Q: The target is a helix-turn-helix type 11 domain-containing protein from unclassified Theionarchaea, and the design is a 63-residue minibinder.

Target: MIKILINEKTQKIFWFLWKNKKEPYTIRETAQKTGVSYGSTWSILKEFEELQIVYGIEKKKAYLYVLNFENPLCFHVWSLLNALKRENIDIDASLKEKIGQIKEGFAVHYAINGVSKIICCSEKRFKNVESMNFEDFKNFLHKKKGLYNILWNNGIILVGEKKFFDFMWKIAEKRVIGVGT

Starting design: SLYRRPEIAVDIVAAETGNDDIDGLRYEAFRVMRNLAFGDDVDDAIASFDDIELLLTRAIRRV

Modelled complex:
Amino acid sequence: MIKILINEKTQKIFWFLWKNKKEPYTIRETAQKTGVSYGSTWSILKEFEELQIVYGIEKKKAYLYVLNFENPLCFHVWSLLNALKRENIDIDASLKEKIGQIKEGFAVHYAINGVSKIICCSEKRFKNVESMNFEDFKNFLHKKKGLYNILWNNGIILVGEKKFFDFMWKIAEKRVIGVGT
Amino acid sequence: SLYRRPEIAVDIVAAETGNDDIDGLRYEAFRVMRNLAFGDDVDDAIASFDDIELLLTRAIRRV
Repeated sequence: MIKILINEKTQKIFWFLWKNKKEPYTIRETAQKTGVSYGSTWSILKEFEELQIVYGIEKKKAYLYVLNFENPLCFHVWSLLNALKRENIDIDASLKEKIGQIKEGFAVHYAINGVSKIICCSEKRFKNVESMNFEDFKNFLHKKKGLYNILWNNGIILVGEKKFFDFMWKIAEKRVIGVGT
Repeated sequence: SLYRRPEIAVDIVAAETGNDDIDGLRYEAFRVMRNLAFGDDVDDAIASFDDIELLLTRAIRRV
């Protein structure tokens, strides 16, 4: 059902912008990097712009697109696409029960060098699974260069998409504000 | 938030410097802010923007 509501080309373009949050892209660059035709890419990016899921920035003669993380539609589209990816993850019954107990937190599936890992983040600790409170998770993200972006760009959220999005976005926002102090 | 709205920072920078290249300033402000927000190496991003970094710091404080 979700695949009928959001076509494959739209998913490819959204995931490309999501995984490459740092850089803005032209329609042509987006088409080239996603393998979606220029015409379809043009139509999809203009629709995203009209819905304010993306916004544009000018560089001389170029118009470049980037995701608008402050628009709730950006979160909702991501959350829907995350749900599609989550359905393909096989989780044993014991871990699924623990994840289901998370009320104020999130669980993230990610891979490094082909090795899948799951971290649960909440104030409540769970035994026999990698489990952290929010402060420990923040420190964990800073232990290894690039880990923040690996989880942000490529992580699949098993539960707590809103909490995860808000947590990761607040880190990005504080990085910018911190320069001003 | 400034990285959502880099034109606010650019307006401040343009007023303080008298620089007429508004689109260039907007792009540079956007690039600095995005690298700060989502870059792997935040300290290197700051160091690469001498005079722009100072003006953007002032602009961030005004918002």

How does the binder sit?

A: Its second helix supplies most of the interface. Binder Y27 and F30 rest on the target's strands, while binder F38 nestles among target K21, K22, F69, W152, W169 and A172. The binder's first helix and the loop after its second add further contacts. All structures and outcomes here come from computation, not from measurement.

Q: The first trial is R34L, in the second helix. What happens?

A: It is predicted to bind worse than the start. Binder R34 lies against target K22 and V66 and hydrogen-bonds to the backbone of target L67. Leucine's side chain cannot make that bond, which may matter in this pose, but the variant has no reliable placement to confirm it.

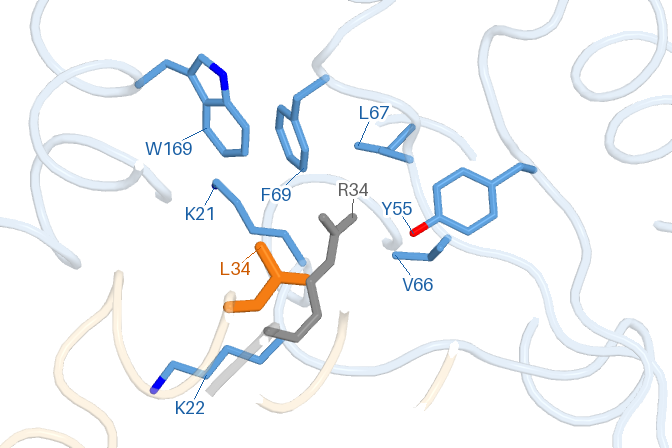
R34L near target K22, V66 and L67, with the old side chain gray, the new one orange and target residues blue. Dashes in these pictures mark polar contacts in a single prediction; the discussion ignores those that don't recur across predictions.

Q: What about R34F+L36E?

A: Predicted affinity is lower. Besides removing the arginine, this puts a charge where binder L36 touches target V176 and V179. Those valines probably suit glutamate poorly, though the new contacts are uncertain and neither replacement can be blamed alone.

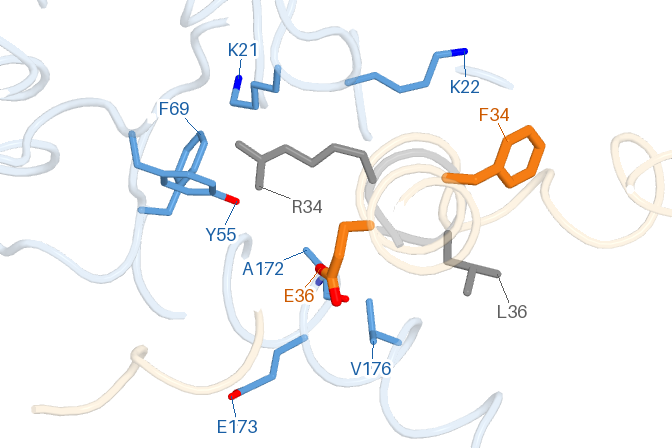
R34F+L36E overlaid on the earlier pose, near target K22 and V176.

Q: And R34I+L36M?

A: This pair is a predicted loss. Methionine keeps binder position 36 hydrophobic, while isoleucine gives up the arginine's hydrogen bond. With no dependable pose, their separate effects stay unclear.

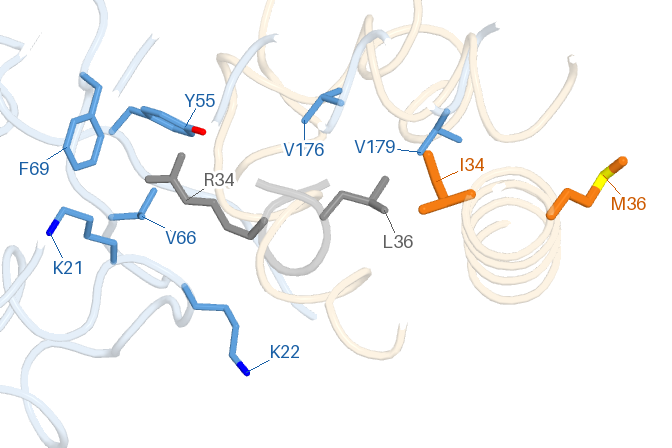
R34I+L36M overlaid on the earlier pose, near target V66, V176 and V179.

Q: How does A37I+F38Y fare, at the end of that helix?

A: It is predicted to bind more weakly. The backbones of binder A37 and F38 hydrogen-bond to target R175 and N149, respectively. Larger side chains could disturb that close approach, although where they settle is unresolved.

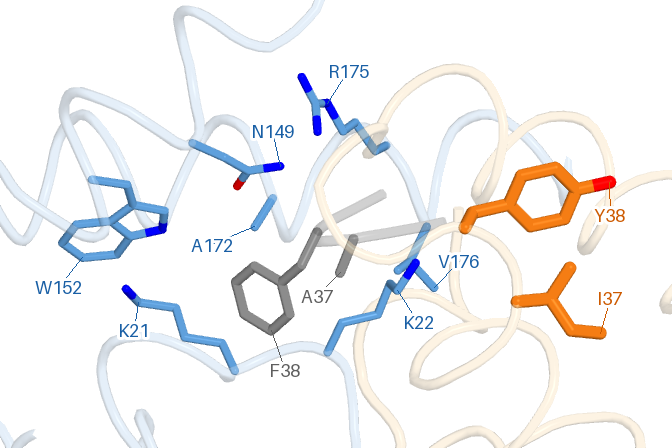
A37I+F38Y overlaid on the earlier pose, near target N149, W152 and R175.

Q: What does F38Y do alone?

A: It lowers predicted affinity. Tyrosine adds only a hydroxyl, but the target's pocket of aromatic rings and lysine chains may offer it neither room nor a partner. That is an inference from the phenylalanine's contacts, since the tyrosine cannot be placed reliably.

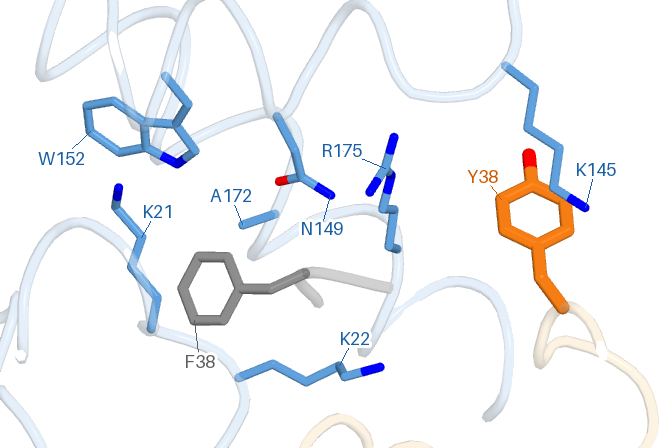
F38Y overlaid on the earlier pose, near target K21, W152 and A172.

Q: And Y27I, earlier in the helix?

A: The result is a predicted loss. Binder Y27 lies against target K59 and L64. A shorter, branched isoleucine may not cover that surface as a ring does, though its own contacts are unknown.

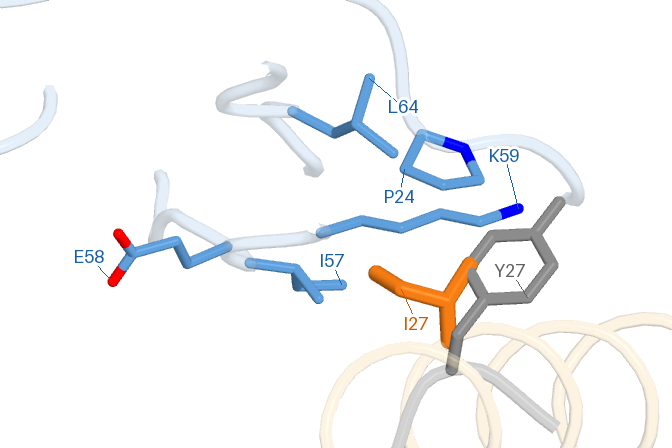
Y27I near target K59 and L64.

Q: What comes of R34V?

A: This variant is predicted to bind worse, and its position is uncertain. Valine has neither the arginine's reach along target K22 and V66 nor its polar tip, which the starting pose seems to rely on.

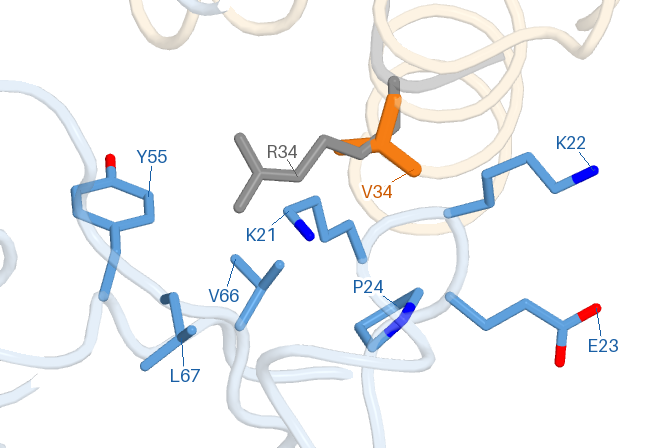
R34V near target K22, V66 and L67.

Q: Suppose the trial is F38Y+R61Q?

A: Predicted affinity falls. Binder R61, in the fourth helix, has no lasting contact with the target, and the variant yields no trustworthy pose. The tyrosine could suffice to explain this, given its result alone.

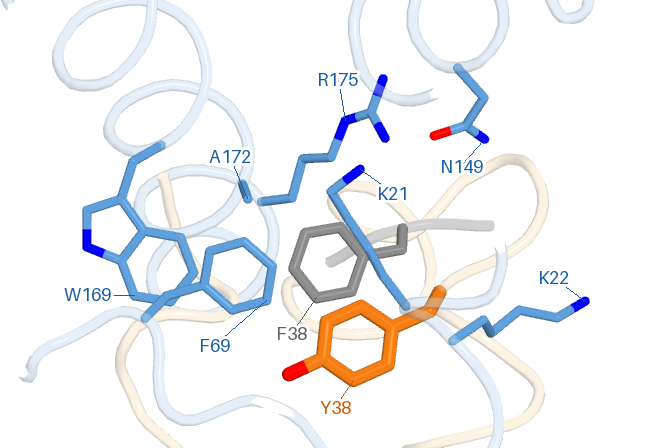
F38Y overlaid on the earlier pose, near target F69, W169 and A172.

Q: What about D41E, in the loop after the second helix?

A: It is predicted to bind more weakly. Binder D41 forms a salt bridge with target K145. Glutamate keeps the charge, so its extra length may be at fault, but there is no clear structure to show how.

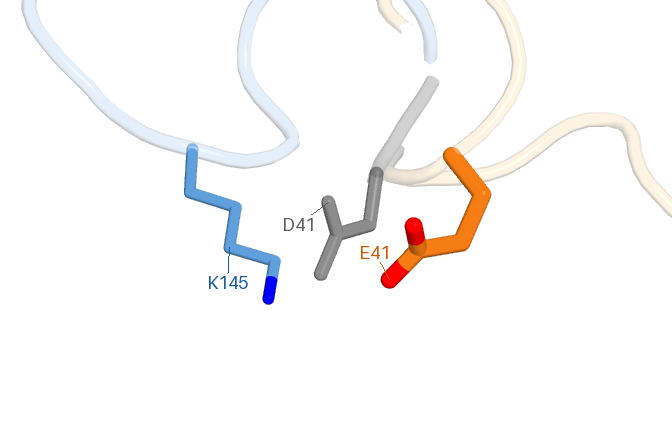
D41E overlaid on the earlier pose, near target K145.

Q: How does F38L+I46L compare with the running best?

A: It is a predicted loss. Leucine probably fills the pocket by target W152 and W169 less fully than phenylalanine. Binder I46, in the third helix, makes no persistent target contact, yet with the variant's pose unsettled its replacement cannot be cleared.

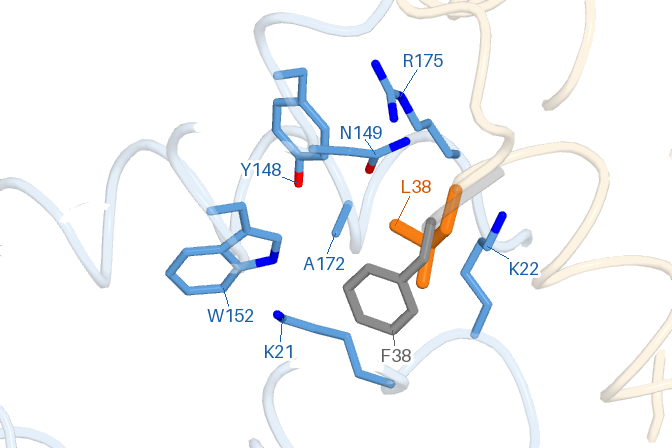
F38L near target K22, W152 and A172.

Q: And G39D+T57L?

A: Predicted affinity is lower. Binder G39 hydrogen-bonds through its backbone to target R175, whereas binder T57, in the fourth helix, has no regular target partner. Aspartate might fit the loop poorly, but the replacements are not separated and the new geometry is uncertain.

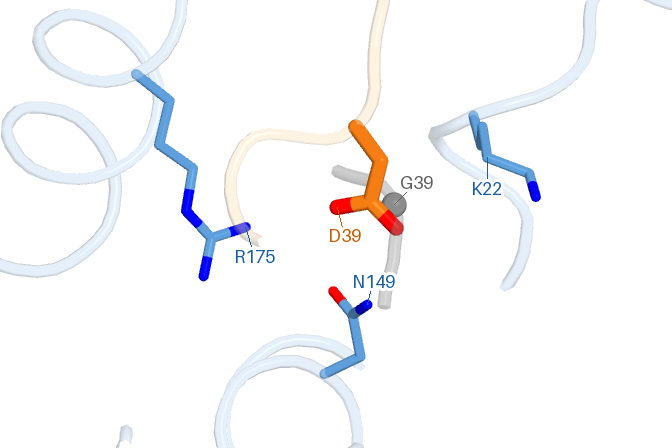
G39D overlaid on the earlier pose, near target N149 and R175.

Q: What happens with F38Y+D40V?

A: The pair is predicted to bind worse, so the start remains the running best. On top of the tyrosine, it removes the binder aspartate that hydrogen-bonds to target N149. Valine's side chain cannot do that job, though no reliable pose shows whether this adds a cost.

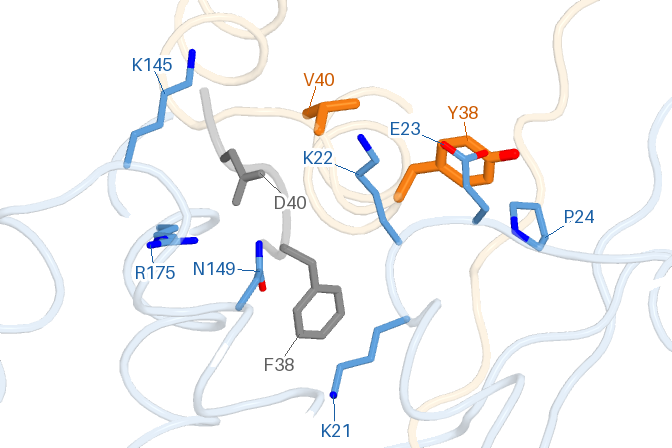
F38Y+D40V overlaid on the earlier pose, near target K22, K145 and N149.

Q: What about R4V+G39S?

A: This is a large predicted gain, and it becomes the running best. In the first helix, binder R4 gives up its salt bridge with target E70, and the valine finds no stable contact. Binder S39 retains the backbone bond to target R175.

The pose also shifts. Binder L2 now meets target W169 and E173 and bonds through its backbone to target E70. Meanwhile, binder F30 leaves target P24 and V66, and binder L36 leaves target V179. The new seating plausibly explains the gain, but neither replacement can take sole credit.

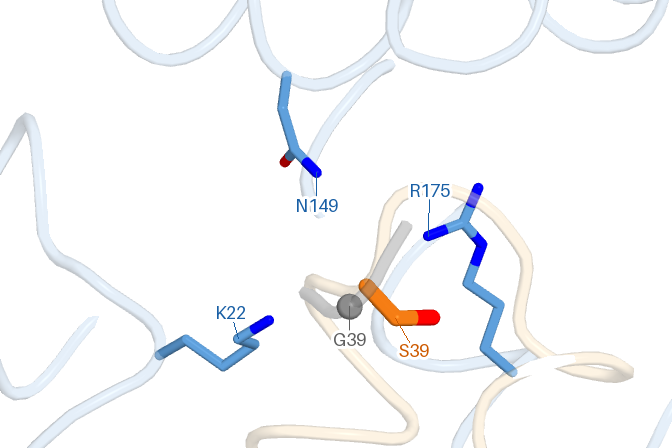
G39S near target K22, N149 and R175.

Q: How does A37I+D44Y do on that design?

A: It brings a large predicted loss and is not kept. In the running best, binder A37 sits against target A172 and bonds through its backbone to target R175, while binder D44, in the third helix, forms a salt bridge with target K145. Isoleucine may crowd the first site, and tyrosine removes the charge at the second. The variant cannot be positioned with confidence, and either could be responsible.

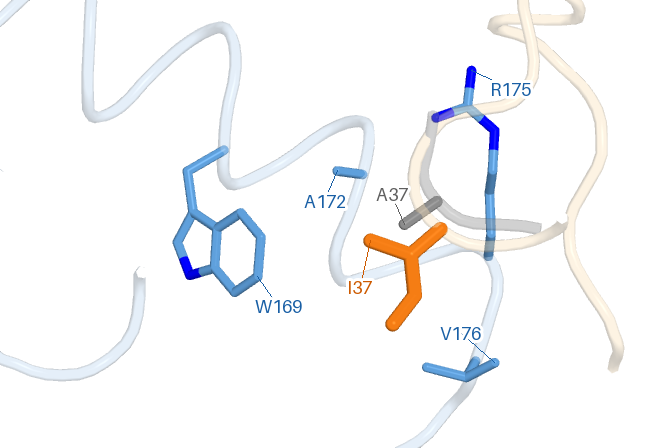
A37I near target A172, R175 and V176.

Q: And R34L, with R4V+G39S in place?

A: It is predicted to bind more tightly and becomes the running best. The arginine's hydrogen bonds to target Y55 and the L67 backbone disappear, but leucine keeps contact with target K22 and V66 and adds E23 and P24. Binder Y3 now bonds to the target L67 backbone and touches target W169, and binder E7 bonds to target Y55. Binder D23 also escapes the like charge of target E58, while binder R5 loses contact with target I177.

The same replacement is a predicted loss on the starting design. Perhaps only the shifted pose lets the first helix take over the arginine's polar partners.

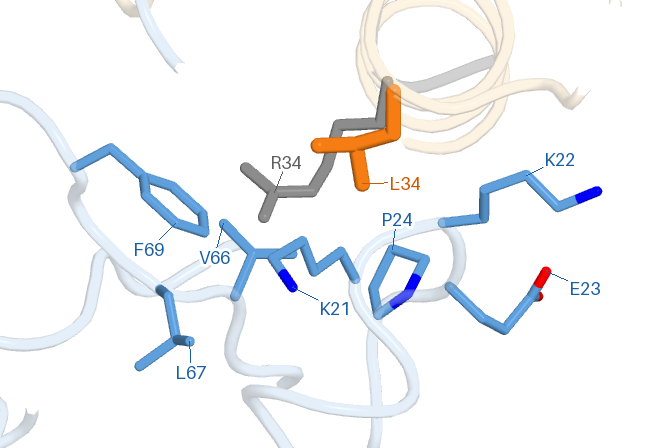
R34L near target K22, E23, P24 and V66.

Q: Which design is best overall?

A: The one carrying R4V+R34L+G39S, which has a confidently modelled interface and is predicted to bind far better than the start.

Final design: SLYVRPEIAVDIVAAETGNDDIDGLRYEAFRVMLNLAFSDDVDDAIASFDDIELLLTRAIRRV

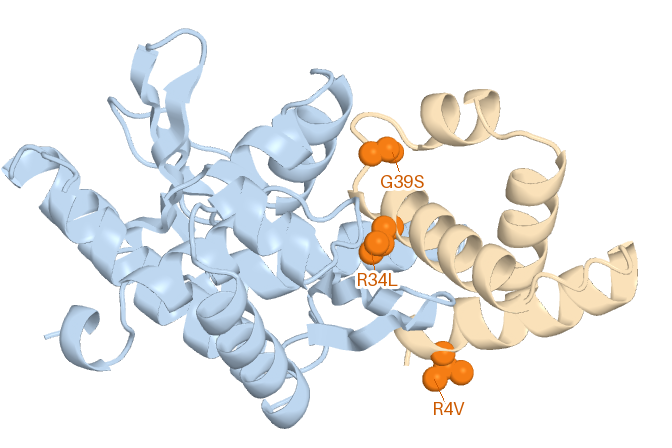
The final complex, with the target pale blue, the binder pale orange and the side chains of R4V+R34L+G39S as orange spheres.

Q: What does this target want from a binder?

A: The predictions favor phenylalanine at binder position 38, in the pocket by target W152 and W169, and tyrosine over isoleucine at binder position 27. In the best design, binder F30 covers target Y55 and I57, while hydrophobic binder L2, M33 and L36 gather around target V176. Small binder A37 and S39 offer their backbones to target R175, and binder D40 and D44 pair with target N149 and K145.

At binder position 34, leucine is favored only alongside R4V+G39S, where binder Y3 and E7 supply the lost hydrogen bonds. Otherwise, arginine is preferred among the residues tried. The predictions argue against F38Y and D41E. Less firmly, because they appear only in pairs, they also disfavor leucine at binder position 38, isoleucine at 37, tyrosine at 44 and an acidic side chain at 36 or 39.